User: How can a small protein cover exposed hydrophobic side chains while accommodating the acids and bases around them? That is the problem at a mostly helical site on a GreA/GreB family elongation factor from Clostridia.

Target: MSTTYKFSKATFENLVKHLLDIEEGKNQLLNEYFPEPTDERRDFEKLFDDYVMKVDNLVRNASISEEQHDMFPFVTIGSRVEVEDAESKKSYEFRIVTPYESTVENGDISYLSPMGKSLLLKKAGEKTEVNAPGGIYCYKIKAIKHPQ

Starting two-helix minibinder: MSEKVIELYIKYRAIMRKIRREIEELKGDKDNPEGKAIIKALKKLMRKLRKIFLKLARELLKKEEQ

Predicted structure:
Amino acid sequence: MSTTYKFSKATFENLVKHLLDIEEGKNQLLNEYFPEPTDERRDFEKLFDDYVMKVDNLVRNASISEEQHDMFPFVTIGSRVEVEDAESKKSYEFRIVTPYESTVENGDISYLSPMGKSLLLKKAGEKTEVNAPGGIYCYKIKAIKHPQ
Amino acid sequence: MSEKVIELYIKYRAIMRKIRREIEELKGDKDNPEGKAIIKALKKLMRKLRKIFLKLARELLKKEEQ
């Protein structure tokens, strides 16, 4: 059974343009960040293809309306993601960015990083583990927001 | 109106998939000098089609406001 996803006109246009931009940039990204035929390159290609497929599915199953959406169904590139550390219960907010982002703010994380990869395509309520400096961290996704 | 823009998107994606497949087949034939020229022309076509699609999609979405 297919699910229908409601989007405003502006969000739908941005989502389509985003997908086209990401696809057009695939080869340049691979050549710059994953030039060798490594397991890391193969893992990224699988993640990238899955991302494109899932975003394509959002567009194909869109219902365009005047209503504003507060939440996407899963984390995309450009999402702001609120997470909760499972141990400390402290909350953090990350914005998922491409490595080409011209302005980087505190809390911006590349979707190529371990943290960014772990959050990409996750749904609100899901947990993920990230192997980072200082140990393994477990986060629960509390909310997914997109910039206006 | 929103169904029309999604129908256009689906058709656009199908065309782009076919062009990408042709490009990949041409890349596999490394000893074909015509292949490089054809790939360049196909990439130029993809850029033009993207522009046309985005313009048409924007126009279809605008008609809903009337």
């Amino acid at each position: 059974m297919s699910t229908t996803y409601k989007f405003s006109k502006a969000t739908f246009e941005n989502l389509v343009k985003h997908l086209l931009d990401i696809e057009e940039g695939k080869n340049q990204l691979l050549n710059e960040y994953f030039p060798e035929p490594t397991d890391e390159r193969r893992d990224f290609e699988k993640l990238f293809d899955d991302y494109v497929m899932k975003v394509d599915n959002l567009v194909r199953n869109a219902s365009i309306s005047e209503e504003q959406h507060d939440m996407f169904p899963f984390v995309t590139i450009g999402s702001r993601v609120e997470v909760e550390d499972a141990e400390s219960k402290k909350s953090y907010e990350f914005r998922i960015v491409t490595p080409y982002e011209s302005t980087v703010e505190n809390g911006d994380i590349s979707y190529l990083s371990p943290m960014g990869k772990s959050l990409l395509l996750k749904k609100a309520g899901e947990k993920t583990e990230v192997n980072a400096p200082g140990g393994i961290y477990c986060y629960k996704i509390k909310a997914i927001k997109h910039p206006q | 109106m929103s169904e029309k823009v999604i129908e256009l998107y689906i058709k656009y994606r199908a065309i782009m998939r076919k062009i990408r497949r042709e490009i990949e087949e041409l890349k596999g034939d490394k000893d074909n000098p015509e292949g490089k020229a054809i790939i360049k022309a196909l990439k130029k076509l993809m850029r033009k089609l993207r522009k046309i699609f985005l313009k048409l999609a924007r126009e279809l979405l605008k008609k809903e406001e009337q």

Reply: Burying nonpolar surface generally helps, whereas burying a charge without a partner is costly. All structures and binding changes here are computed predictions, not laboratory measurements. Each variant mutates the incumbent, the best binder so far.

User: Binder Y9 lies against target V16, V59 and R60 and hydrogen-bonds to D56. R20 pairs with target E23, R50 with D21 and E24, and L61 covers F12. What does Y9D+R20N+R50K+L61Y do?

Reply: Predicted binding is greatly reduced, and no reliable pose emerges. Putting an acid beside target D56 is a plausible cause, though the mutations cannot be separated.

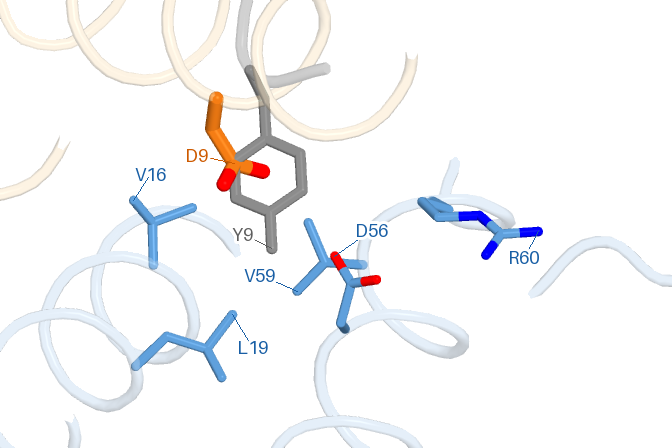
Y9D near target V16, D56, V59 and R60, with the old side chain gray, the new orange and target residues blue. Only one of the repeated predictions is pictured each time, with dashes for its possible hydrogen bonds; the text counts only contacts that most of the models share.

User: And V5T+R13M+L54M+L61F? Binder V5 and L61 touch target F12, L54 touches L20, and R13 bridges to E23 and D56.

Reply: The calculation strongly disfavors it. M13 meets target L19, L20 and V59 while binder R17 takes over the salt bridges. Neither T5 nor F61 holds target F12, so lost packing may contribute.

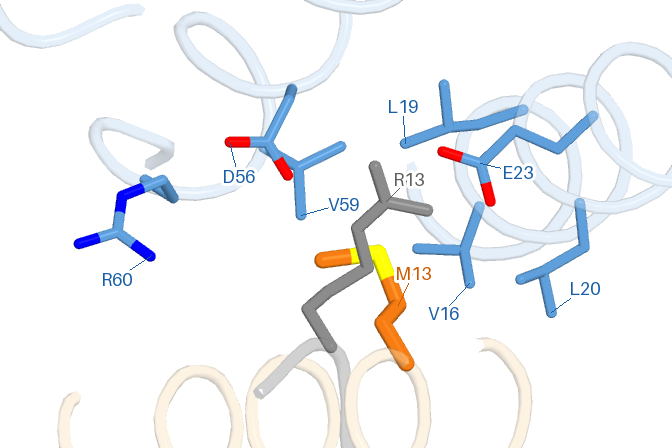
R13M among target L19, L20, E23, D56 and V59.

User: What about S2F+K43R? Binder S2 touches target I64, and K43 has no stable partner.

Reply: Predicted binding is essentially unchanged, so the starting design stays. F2 spreads over target F12, A62, S63 and I64, but binder I6 loses A62, perhaps offsetting the gain.

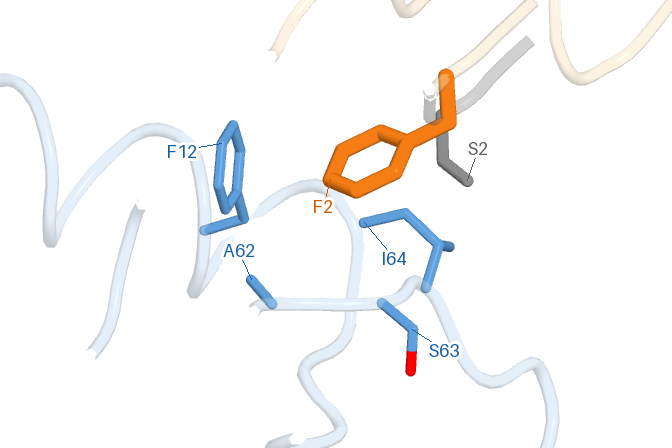
S2F beside target F12, A62, S63 and I64.

User: Binder E34 makes no lasting contact, while E64 rests against target K9. How does E34K+E64M fare?

Reply: It is a better predicted binder and becomes the incumbent. M64 reaches target I64 and makes a backbone hydrogen bond with K9. Added nonpolar contact may explain this, although the charge reversal at binder position 34 could also matter.

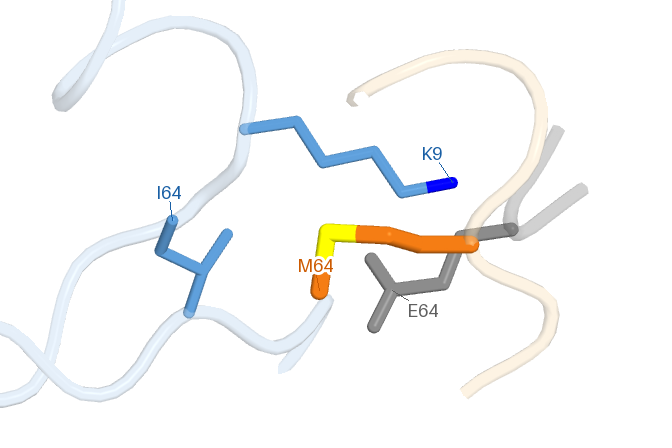
E64M beside target K9 and I64.

User: In I10F+Y12M+L54I+R58H, the original I10 touches target R60, Y12 and L54 meet L20, and R58 pairs with E13. What happens?

Reply: This variant is far inferior by the score. Its placement is too uncertain to show whether the bulkier F10, removal of a salt bridge or something else is responsible.

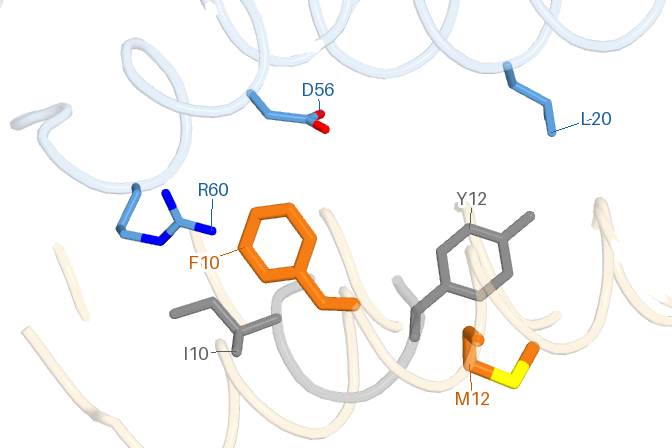
I10F and Y12M near target L20, D56 and R60.

User: And R20W+F53L+L54Y+Q66M? Binder R20 pairs with target E23, F53 covers V16 and L20, L54 meets K17 and L20, and Q66 grazes E66.

Reply: It is predicted to bind much worse, with no dependable pose. The large new rings may be hard to accommodate, but no contacts confirm that.

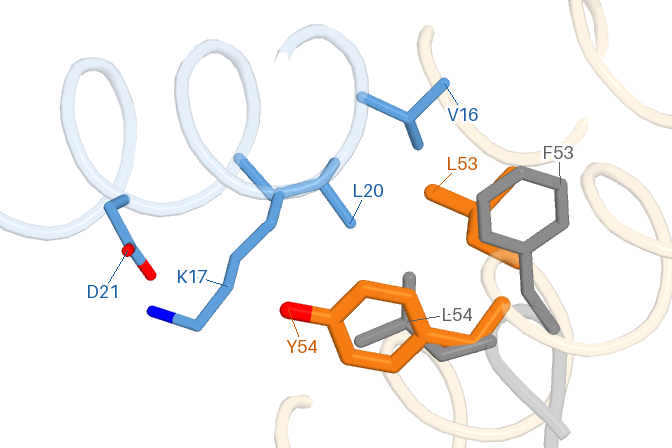
L54Y and F53L near target V16, K17, L20 and D21.

User: How about V5L+R13N+F53M+L61M? Binder V5 and L61 share target F12, R13 pairs with E23 and D56, and F53 covers V16 and L20.

Reply: Predicted binding is sharply reduced. The binder shifts, L5 and I6 lose target F12, and N13 only brushes the acids. Short, neutral asparagine probably cannot replace arginine's salt bridges, though M53 also loses target V16 and M61 loses I64.

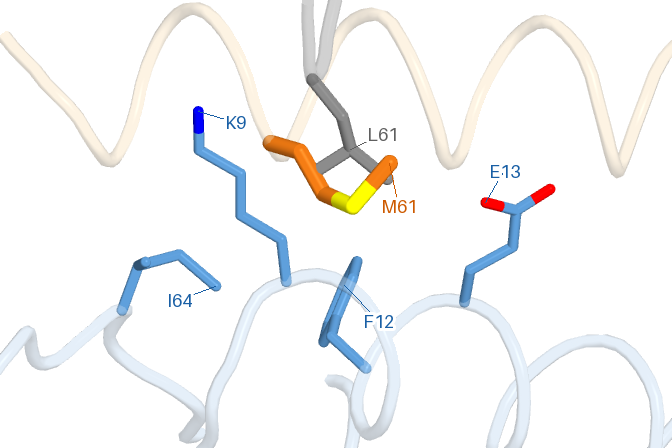
L61M among target K9, F12, E13 and I64.

User: Binder I6 touches target F12, R60 and A62, and M64 contacts K9 and I64. What does I6V+M64L give?

Reply: The calculation has no real preference, and the incumbent stays. Both replacements keep those partners, suggesting some latitude among aliphatic side chains here.

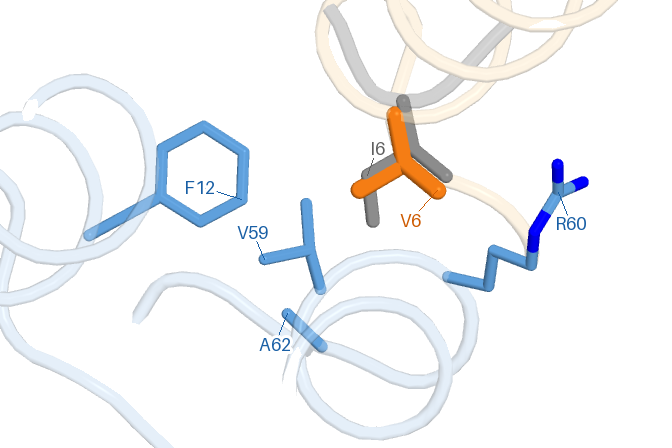
I6V near target F12, R60 and A62.

User: What of Y12H+R17A+R50N+A57L? Binder Y12 touches target L20, R17 sits near R60, R50 pairs with D21 and E24, and A57 has no stable contact.

Reply: The calculation favors it, making it the new incumbent. L57 reaches target F12 and V16, N50 hydrogen-bonds to E24 while retaining L20, and H12 only skims L20. Filling a hydrophobic gap and relieving repulsion from target R60 could both help, but neither is isolated.

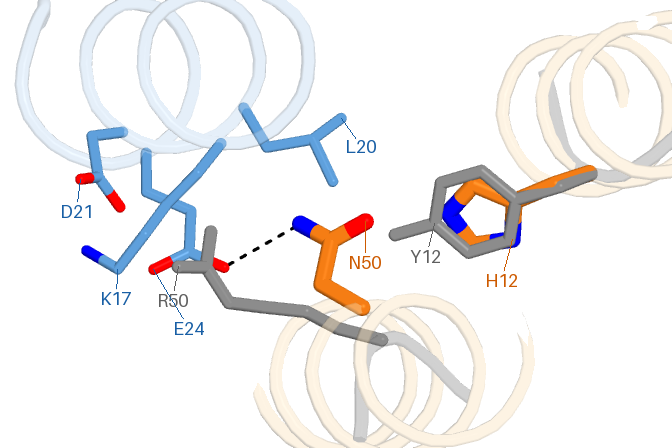
R50N and Y12H near target L20, D21 and E24.

User: Binder V5 now touches target F12 and I64, and R13 still bridges to E23 and D56. How does V5L+R13E compare?

Reply: It is a much poorer predicted binder, without a trustworthy pose. Glutamate between two target acids probably turns attraction into repulsion, though V5L may contribute.

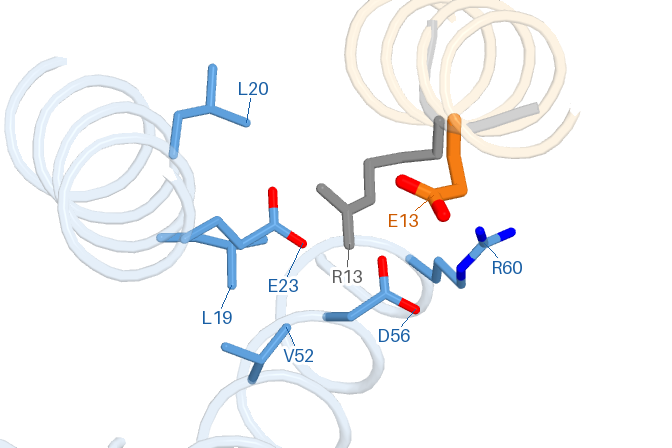
R13E laid onto the earlier pose, near target E23, D56 and R60.

User: And Y9H+N50I+F53V+L61K? Binder Y9 hydrogen-bonds to target D56 and N50 to E24, while F53 covers V16 and L20, and L61 covers F12 and I64.

Reply: Predicted binding is greatly reduced, and the binder's position is unresolved. Shrinking two aromatics and bringing a charge to target F12 probably undermines the hydrophobic center.

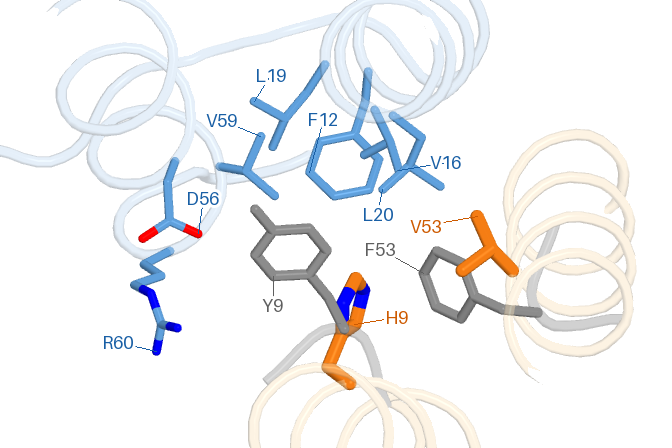
Y9H and F53V laid onto the earlier pose, near target V16, L20, D56 and V59.

User: Y9P+N50Q+R58S+L61H changes the binder's partners for target D56, E24, E13 and F12, respectively. What is the result?

Reply: It is strongly disfavored by the calculation, with no credible pose to inspect. Proline removes the tyrosine ring and may distort the first helix, one of several possible causes.

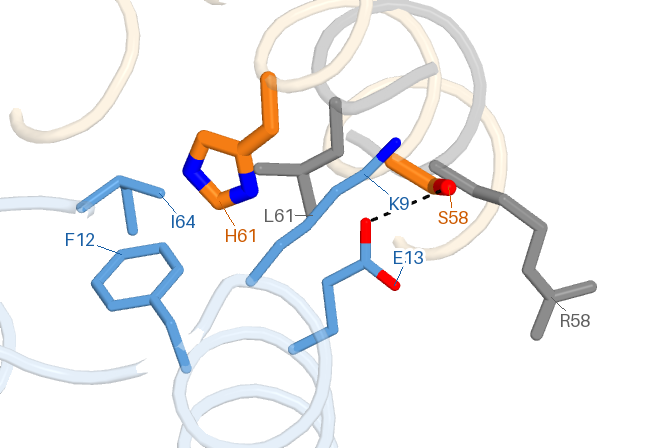
L61H and R58S near target K9, F12, E13 and I64.

User: Binder R47 leans on target E24, and L57 on F12 and V16. What about R47M+L57D?

Reply: This is predicted to bind far worse and cannot be placed reliably. The likeliest reason is the cost of stripping water from aspartate against nonpolar side chains, although R47M is not tested alone.

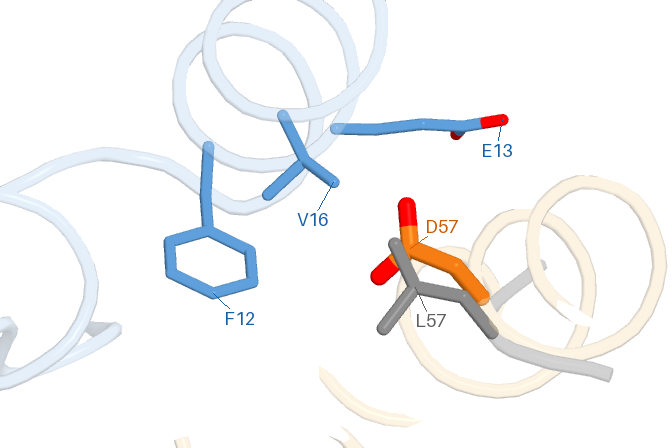
L57D laid onto the earlier pose, beside target F12, E13 and V16.

User: And F53L+L54D+L57I+E65H? Binder F53 covers target V16 and L20, L54 meets K17 and L20, L57 meets F12 and V16, and E65 touches K9.

Reply: It is about level by the score and is not kept. I57 retains both partners, L53 keeps target L20, and H65 grazes K9. Aspartate may be tolerable at binder position 54 because it lies against the positively charged target K17.

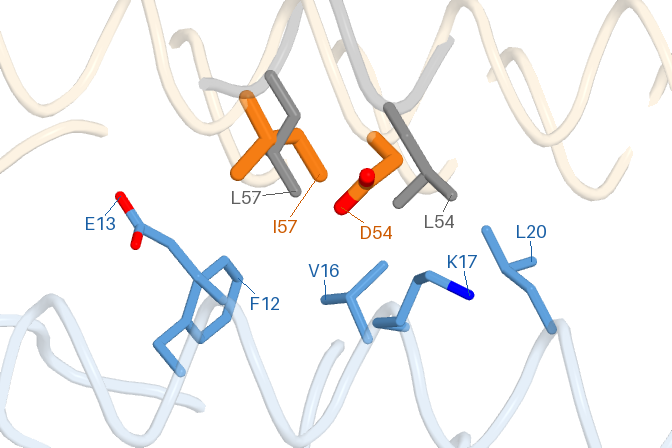
L57I and L54D near target F12, V16, K17 and L20.

User: Binder Y9 and R13 both engage target D56, with Y9 also covering V16, L19 and V59. How does Y9H+R13N do?

Reply: It is far inferior by the score, and no convincing pose appears. Shortening both side chains probably dismantles the polar network around target D56 along with neighboring packing.

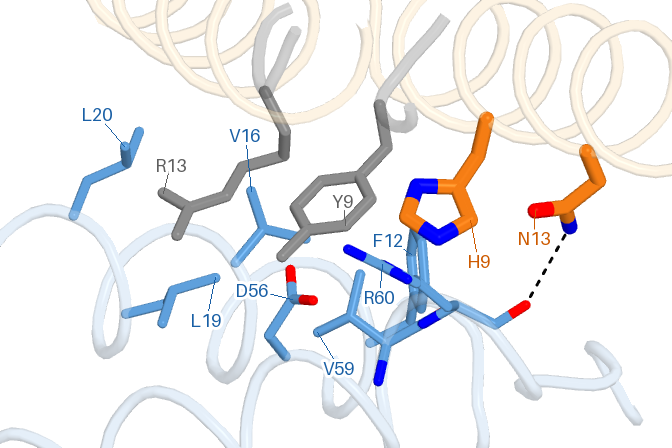
Y9H and R13N near target V16, L19, D56 and V59.

User: What about R20K+R47K, where binder R20 pairs with target E23 and R47 touches E24?

Reply: Predicted binding is about unchanged, leaving the incumbent in place. K20 loses the salt bridge and K47 scarcely reaches target E24, so these peripheral contacts appear dispensable.

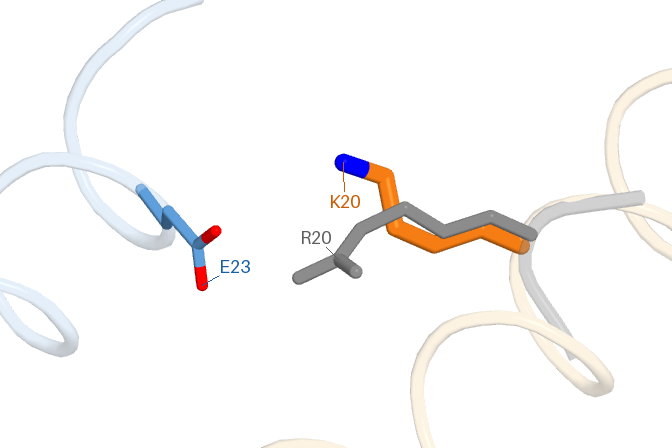
R20K near target E23.

User: And S2F+I6M+E7A+E65D? Binder S2 brushes target A62 through I64, I6 touches F12 and R60, E7 has no stable partner, and E65 meets K9.

Reply: It is predicted to bind about as well and is not adopted. F2 adds packing, M6 meets target V59 and R60, and D65 pairs with K9. Binder Y9 loses packing against target D56 and R60, so gains and losses may cancel.

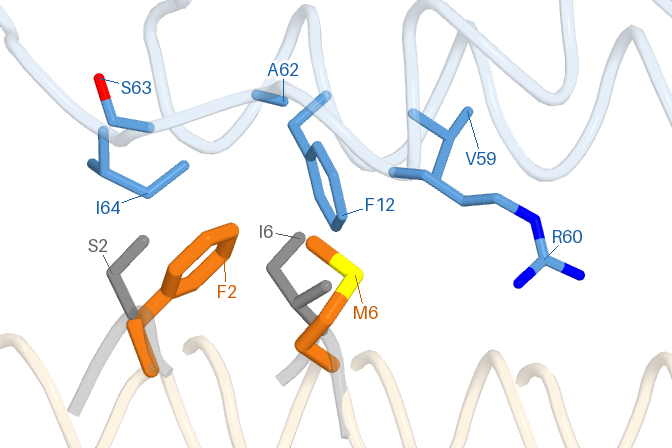
S2F and I6M near target F12, V59, R60 and I64.

User: How about S2I+Y9M+H12Y+L54V? Binder S2 skims the target strand and H12 skims L20, Y9 spans V16, L19, D56, V59 and R60, and L54 meets K17 and L20.

Reply: That is a far poorer predicted binder. Although I2 and Y12 gain packing, M9 keeps only target V16 and V59, and V54 only K17. Hydrophobicity alone seems insufficient at binder position 9, since methionine lacks tyrosine's ring and hydroxyl.

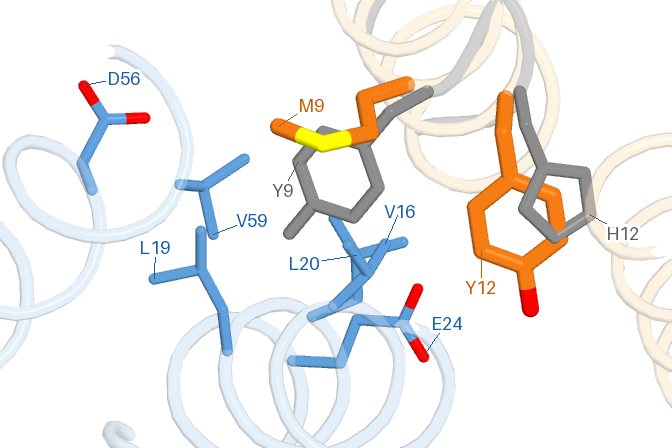
Y9M and H12Y near target V16, L20, D56 and V59, with the old binder laid onto the new pose.

User: Binder I10 touches target R60, R20 pairs with E23, L54 meets K17 and L20, and R58 pairs with E13. What does I10L+R20Q+L54H+R58P do?

Reply: Predicted binding is reduced. H54 gains a hydrogen bond to target D21, but both salt bridges disappear, and proline may strain the second helix.

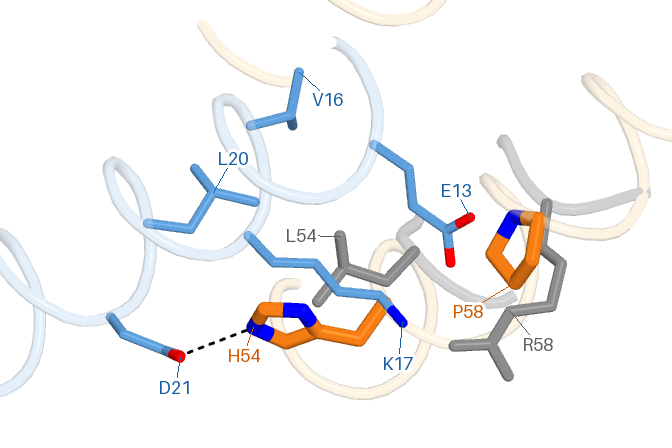
L54H and R58P near target E13, K17, L20 and D21.

User: Which design is best overall, and what does this target want?

Reply: The best predicted binder carries E34K+E64M and Y12H+R17A+R50N+A57L.

Final sequence: MSEKVIELYIKHRAIMAKIRREIEELKGDKDNPKGKAIIKALKKLMRKLNKIFLKLLRELLKKMEQ

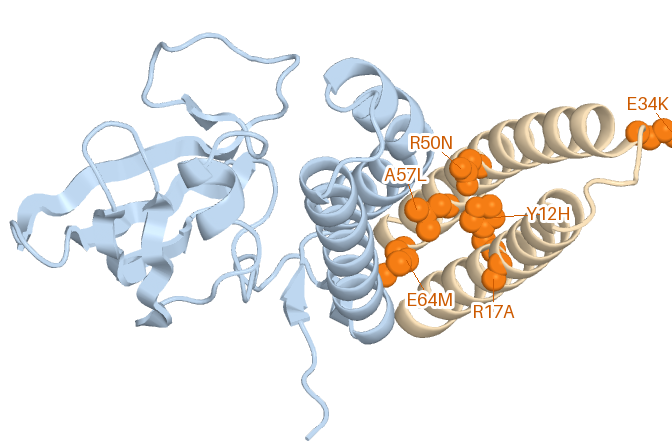
The final complex, with the target pale blue, the binder pale orange and side chains differing from the start as orange spheres.

The predictions favor a nonpolar face over target F12, V16, L20 and I64, supplied by binder V5, I6, F53, L57, L61 and M64. Valine at position 6, leucine at 53 or 64 and isoleucine at 57 appear acceptable. Beside that face, they favor binder Y9, which combines broad packing with a hydrogen bond to target D56, and R13, whose long cationic side chain reaches target E23 and D56. Every variant replacing V5, Y9, R13 or L61 is predicted to bind much worse, though always with other mutations present.

At the rim, the favored design pairs binder N50 with target E24 and binder R58 with target E13, while extra packing from position 2 brings no evident gain. The predictions argue against acids at binder positions 9, 13 and 57, charge at 61, and proline within either helix.